Engineer: The chemical problem on the flagellar protein FlgN is a helical surface where greasy side chains lie among charged ones. How does a small binder cover the first kind without stranding the second away from water?

The target: MDASVCHDLLERILAEETRALTELEAQLEREYDALAKQDVAALDESADVRAWQLTRLIQLERERQHACATYGYPADIRGLAALLDWCDPTRKLIDHYQDRVARAIRCRDYNSRNAALVNARMGRIESMLGALSADSASARVYGRDGATRANSSGRLLNAEA

The starting minibinder, mostly a pair of helices: MTPEEIVEASRAYARGLLRAERIRRRFEEDPEPPTPEEAARVEAFLERLARARAALRIDRYLG

Folding the sequences together gives this model.
Amino acid sequence: MDASVCHDLLERILAEETRALTELEAQLEREYDALAKQDVAALDESADVRAWQLTRLIQLERERQHACATYGYPADIRGLAALLDWCDPTRKLIDHYQDRVARAIRCRDYNSRNAALVNARMGRIESMLGALSADSASARVYGRDGATRANSSGRLLNAEA
Amino acid sequence: MTPEEIVEASRAYARGLLRAERIRRRFEEDPEPPTPEEAARVEAFLERLARARAALRIDRYLG
Repeated sequence: MDASVCHDLLERILAEETRALTELEAQLEREYDALAKQDVAALDESADVRAWQLTRLIQLERERQHACATYGYPADIRGLAALLDWCDPTRKLIDHYQDRVARAIRCRDYNSRNAALVNARMGRIESMLGALSADSASARVYGRDGATRANSSGRLLNAEA
Repeated sequence: MTPEEIVEASRAYARGLLRAERIRRRFEEDPEPPTPEEAARVEAFLERLARARAALRIDRYLG
């Protein structure tokens, strides 16, 4: 087993993870701005960027897990820590890993902020739908106060899948 | 998830956000009550959007 080969592999993986997380953080900020401004083109672009960065991060995590397994360590955080202790005598990669973790945490927090905005907008649509549907039902009741049935009473609910 | 599934889910999520905004505008700018058909379609859409959002929770991919 060659510690210097392992060190160079992990250094590349961590550098690429940091780059992907930096780009993802920037994309999450652009997505927030696009949601706030209702910018259709920017939202469409953000979908492609998110897909690329998630695919890249999934691949890099698989490579990191494979490195642990190749050198006889568990494919989890404890195994990574043991692998780094073995192959990184200067201990520079541990600092690099901690920076990568901090960036991942920021991405998670930004994504949660964006999700909260989407959740609030979905909830408002549900509220407005409920209020408008209740008004329609009330209108049909009042319209049936002796003369006329609401025409929409025979319409079937239609779920677009 | 496969890379292809991630791409498709990400596009569905982004397109869903755009559709949700159009629906919000329709209800705010046009106070006419929705038909039962329209209401059912909007509810089904919101359920699909929630599932897409859950499938794309990026914290599961951030290590």

Analyst: We can compare mutants of the binder. Every structure and verdict here comes from computation, with no measured affinity behind it.

Engineer: Do E to L at position 21 and R to H at position 48 bring about stronger predicted binding than the start?

Analyst: No, predicted binding weakens sharply, with no reliable pose. Binder E21 had a hydrogen bond to target Q38 and a salt bridge to R121, both impossible for leucine. Binder R48 had no lasting contact, so I suspect position 21.

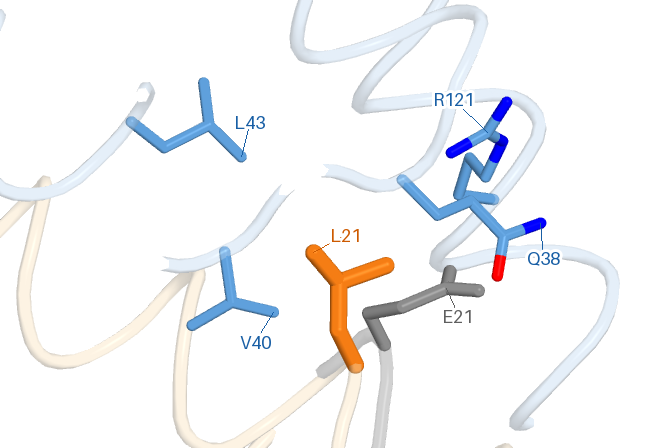
E to L at position 21 near target Q38 and R121, with the old side chain gray, the new orange and target residues blue. In every panel, a dashed line is a polar contact in that particular model; the discussion ignores those that don't recur across predictions.

Engineer: Is modelled binding worse or better with A to L at position 20 and D to E at position 59?

Analyst: Much better, making this the best design so far. On the first helix, alanine only grazed target I125, whereas leucine rests against M122 and I125, plausibly filling a hydrophobic gap. Position 59 still touches target R108. The pose shifts too, costing binder E21 its salt bridge.

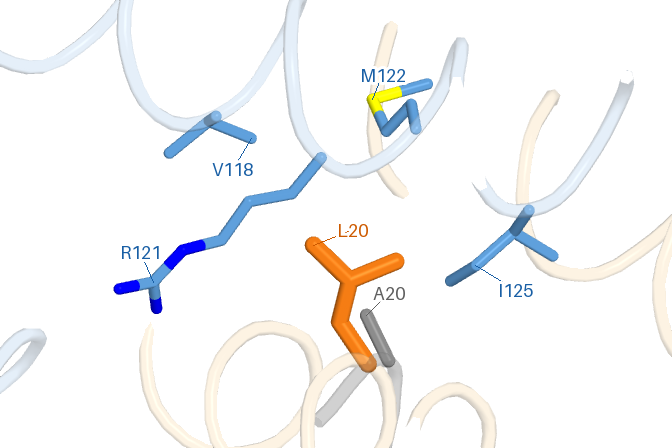
A to L at position 20, near target M122 and I125.

Engineer: If we swap in E to D at position 21 and L to R at position 49, does the predicted hold change?

Analyst: Yes, it is far weaker, and the placement is uncertain. Shorter aspartate may not reach target Q38, and arginine puts charge where leucine lay against target M122.

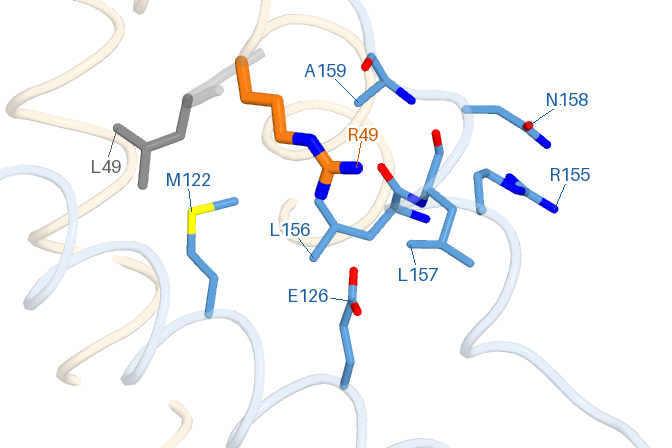
L to R at position 49, overlaid on the earlier pose near target M122 and E126.

Engineer: Do I to R at position 6 and Y to W at position 61 strengthen predicted binding?

Analyst: No, it weakens. Isoleucine covered target A51, L54 and I58, while arginine finds no stable partner. Tryptophan keeps target L54 and I58 and adds L57, so the lost packing at position 6 is the likelier cause.

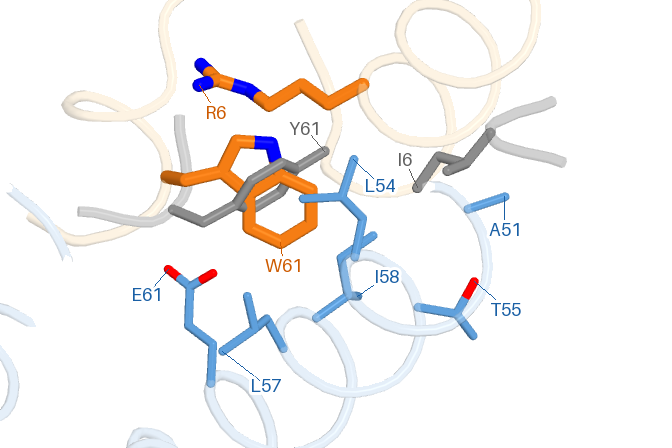
Y to W at position 61 and I to R at position 6, near target A51, L54, L57 and I58.

Engineer: Worse or better with L to F at position 18 and A to F at position 39?

Analyst: Worse, by prediction. Position 18 keeps target V40 but loses L43, perhaps because a flat ring fits less well. Position 39 goes from brushing target L129 to lying against L129 and S133, apparently without compensating.

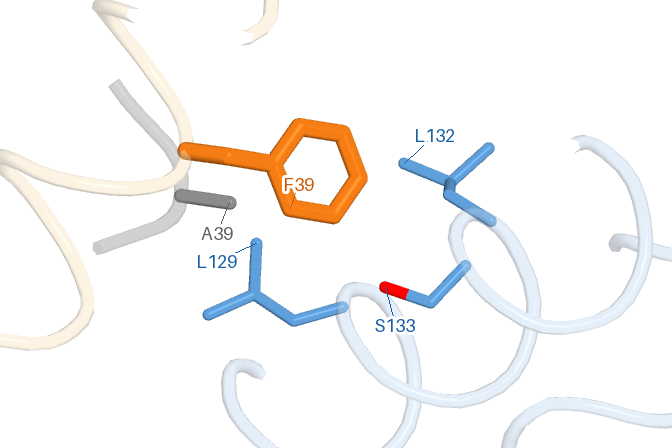
A to F at position 39, near target L129 and S133.

Engineer: Does the hold change with P to L at position 33, L to T at position 49 and G to N at position 63?

Analyst: Yes, the modelled hold is much poorer. Small, polar threonine hardly reaches target M122, which leucine covered, and binder E21 loses its bond to Q38. Position 33 trades target S136 for L132, and the terminal asparagine forms a backbone hydrogen bond with target R64. Exposing M122 may be the main cost.

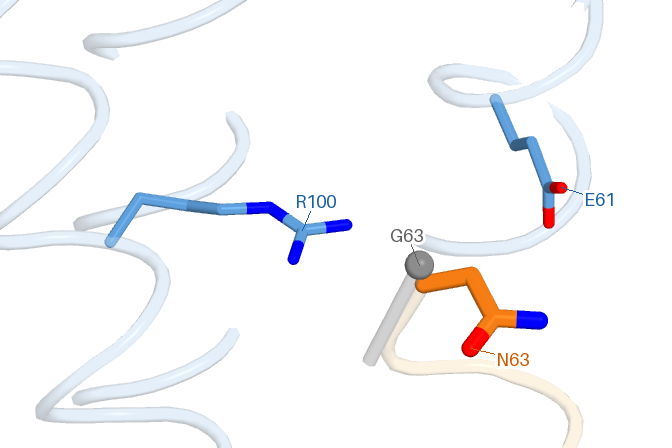
G to N at position 63, near target E61 and R100.

Engineer: Do L to K at position 20, P to W at position 33 and A to W at position 50 give stronger binding?

Analyst: No, predicted binding drops steeply, with no trustworthy pose. Lysine brings charge to greasy target M122 and I125. The tryptophans replace small residues near target S136 and M122 and may crowd them.

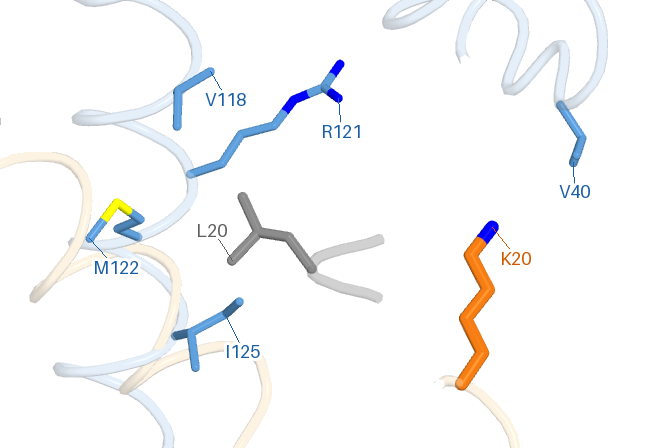
L to K at position 20, overlaid on the earlier pose near target M122 and I125.

Engineer: Worse or better with I to L at position 6, L to W at position 17 and L to W at position 62?

Analyst: Predicted to be worse. Binder W17 adds target L117, R121 and a hydrogen bond to the L35 backbone. Position 6 trades target I58 for T55, while position 62 gains C107 but loses its backbone bond to R100. Second-helix contacts with target L129 and A115 vanish, so the bulk may disturb the seating.

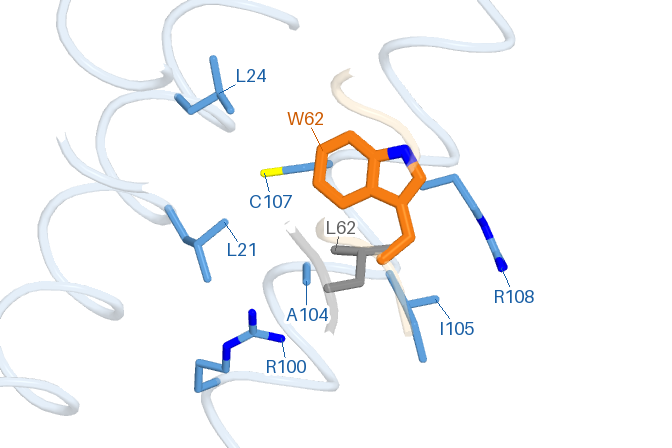
L to W at position 62, near target R100, A104, C107 and R108.

Engineer: If we swap in L to I at position 20 and L to K at position 56, is the hold different?

Analyst: Yes, it is computed to be far weaker, without a dependable pose. Isoleucine branches nearer the backbone and may fit target M122 and I125 poorly. Lysine could also be repelled by target R50, which binder L56 leaned on.

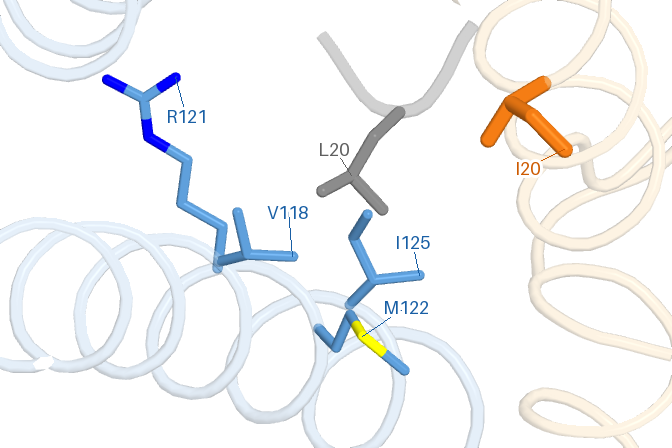
L to I at position 20, overlaid on the earlier pose near target M122 and I125.

Engineer: Do R to I at position 11 and L to P at position 17 strengthen binding?

Analyst: No, predicted binding is much weaker and no convincing complex emerges. Isoleucine cannot keep the salt bridge to target D48. Proline replaces a leucine nestled among target L35, L43 and V118, and probably kinks the first helix.

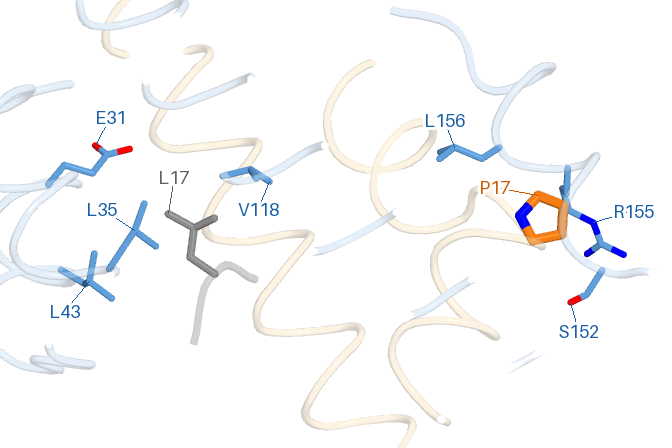
L to P at position 17, overlaid on the earlier pose near target L35, L43 and V118.

Engineer: Worse or better with L to K at position 17, R to Y at position 51 and L to F at position 56?

Analyst: Far worse in the prediction, with the pose unresolved. Lysine would bury charge in that same hydrophobic cluster. Binder R51 had no regular partner, but phenylalanine might also fit poorly against target R50.

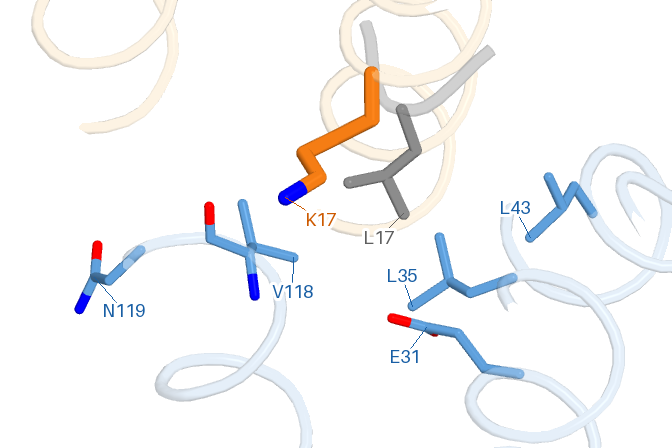
L to K at position 17, overlaid on the earlier pose near target L35, L43 and V118.

Engineer: Does the hold change with L to F at position 46, R to M at position 53 and E to R at position 59?

Analyst: Yes, it is predicted to hold on better, and this becomes the best design so far. Phenylalanine adds target I125 to M122 and E126. Methionine gives up a hydrogen bond to target N119 but keeps A115 and gains V118, while position 59 lets go of R108. Binder R24 takes over bonding to target Q38 from E21. Broader nonpolar cover along the second helix may explain the gain.

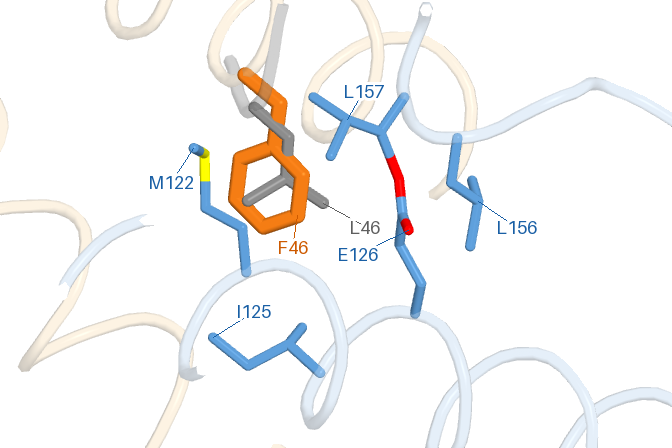
L to F at position 46, near target M122, I125 and E126.

Engineer: Do S to V at position 10, F to L at position 46 and L to I at position 56 beat the best design so far?

Analyst: No, predicted binding weakens. Valine meets target A51 as serine did, and position 46 loses I125. Binder L56 lay against target R50 and made a backbone hydrogen bond with N111; isoleucine only skims both, which may matter.

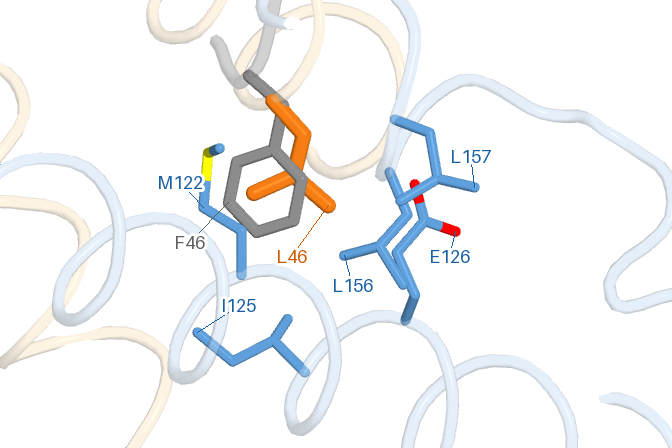
F to L at position 46, near target M122, I125 and E126.

Engineer: Worse or better with F to L at position 27 and L to I at position 56?

Analyst: Worse, as modelled. Position 27 keeps target M128 and L129 but trades L132 for I125. Isoleucine retains the bond to target N111 yet loses R50. Both mutants with this isoleucine decline, which points toward position 56 without isolating it.

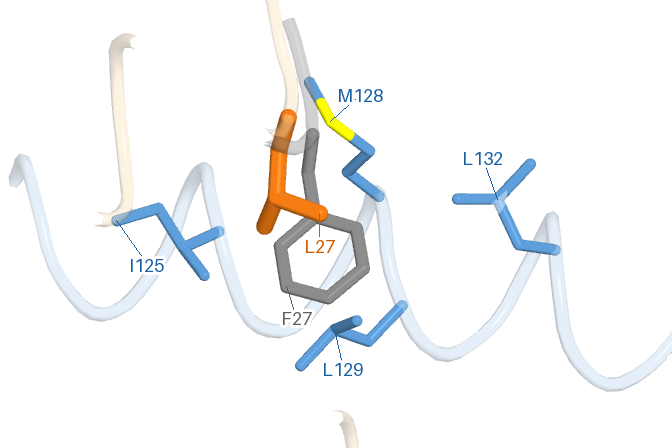
F to L at position 27, near target I125, M128, L129 and L132.

Engineer: If we swap in E to R at position 43 and F to L at position 46, is the hold different?

Analyst: Not really; the prediction is about the same, so neither mutation is kept. Arginine reaches target L129 where glutamate had no firm contact, while leucine retains only M122. Either these offset each other or the ring at position 46 matters little.

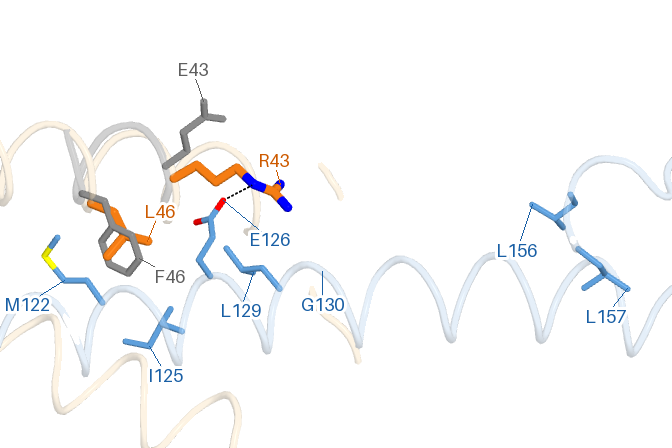
F to L at position 46 and E to R at position 43, near target M122, I125 and L129.

Engineer: Do E to R at position 43, A to P at position 50 and L to E at position 56 strengthen binding?

Analyst: No, predicted binding falls heavily and the pose moves. Arginine now hydrogen-bonds to target S133 and the L129 backbone, but glutamate loses R50 and N111. Proline, no more engaged than alanine, probably distorts the second helix.

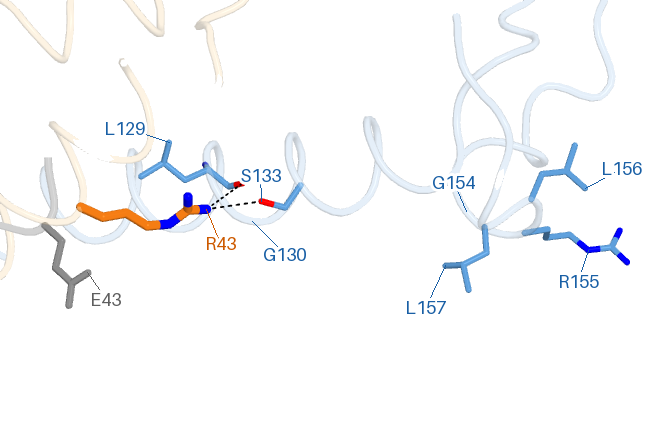
E to R at position 43, near target L129 and S133.

Engineer: Worse or better with F to Y at position 27, A to V at position 39 and L to A at position 56?

Analyst: Much worse by prediction, with no credible pose. Tyrosine brings a hydroxyl toward nonpolar target M128, L129 and L132, and alanine is probably too short to cover R50. Binder A39 had no consistent contact, leaving valine's part unclear.

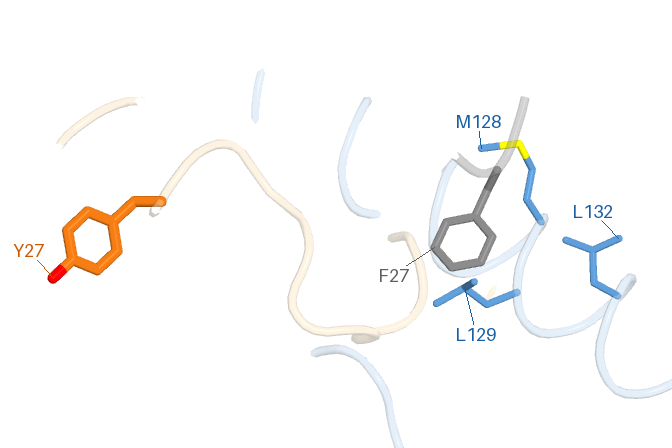
F to Y at position 27, overlaid on the earlier pose near target M128, L129 and L132.

Engineer: Does the hold change with E to K at position 28 and Y to F at position 61?

Analyst: Not really; modelled binding is about level, so neither is adopted. Lysine has less contact with target M128 than glutamate had. Phenylalanine keeps target I58, trades L57 for L54 and drops a backbone bond to R100, suggesting the hydroxyl is dispensable.

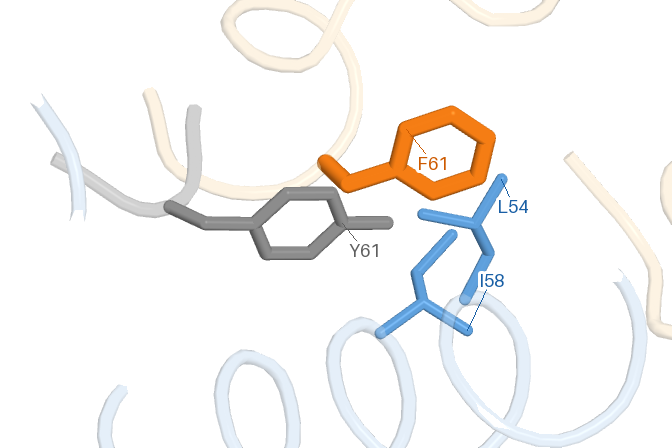
Y to F at position 61 near target L54 and I58, with the earlier binder overlaid on the new pose.

Engineer: Which design comes out best overall?

Analyst: The one with L20, F46, M53 and R59. Its interface is confidently modelled, and it is predicted to bind far better than the start.

Its sequence: MTPEEIVEASRAYARGLLRLERIRRRFEEDPEPPTPEEAARVEAFFERLARAMAALRIRRYLG

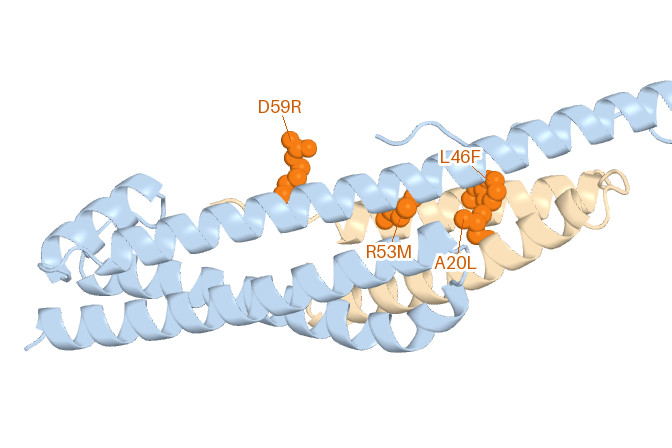
The final complex, with the target pale blue, the binder pale orange and side chains changed from the start as orange spheres.

Engineer: So what does this target want?

Analyst: The mutations came in groups, so single-position preferences are inferences. The predictions favor well-fitted nonpolar side chains: binder I6 on target A51, L54 and I58; L17 and L18 around target V40; L20, L49 and leucine or phenylalanine at 46 around target M122; and F27 on target M128, L129 and L132. They also favor binder M53 by target V118, L56 against target R50, an aromatic at 61 by target I58, and a polar partner for target Q38. They disfavor charge at binder positions 6, 17, 20, 49 and 56, proline within the helices, and bulk that adds local contacts while loosening others.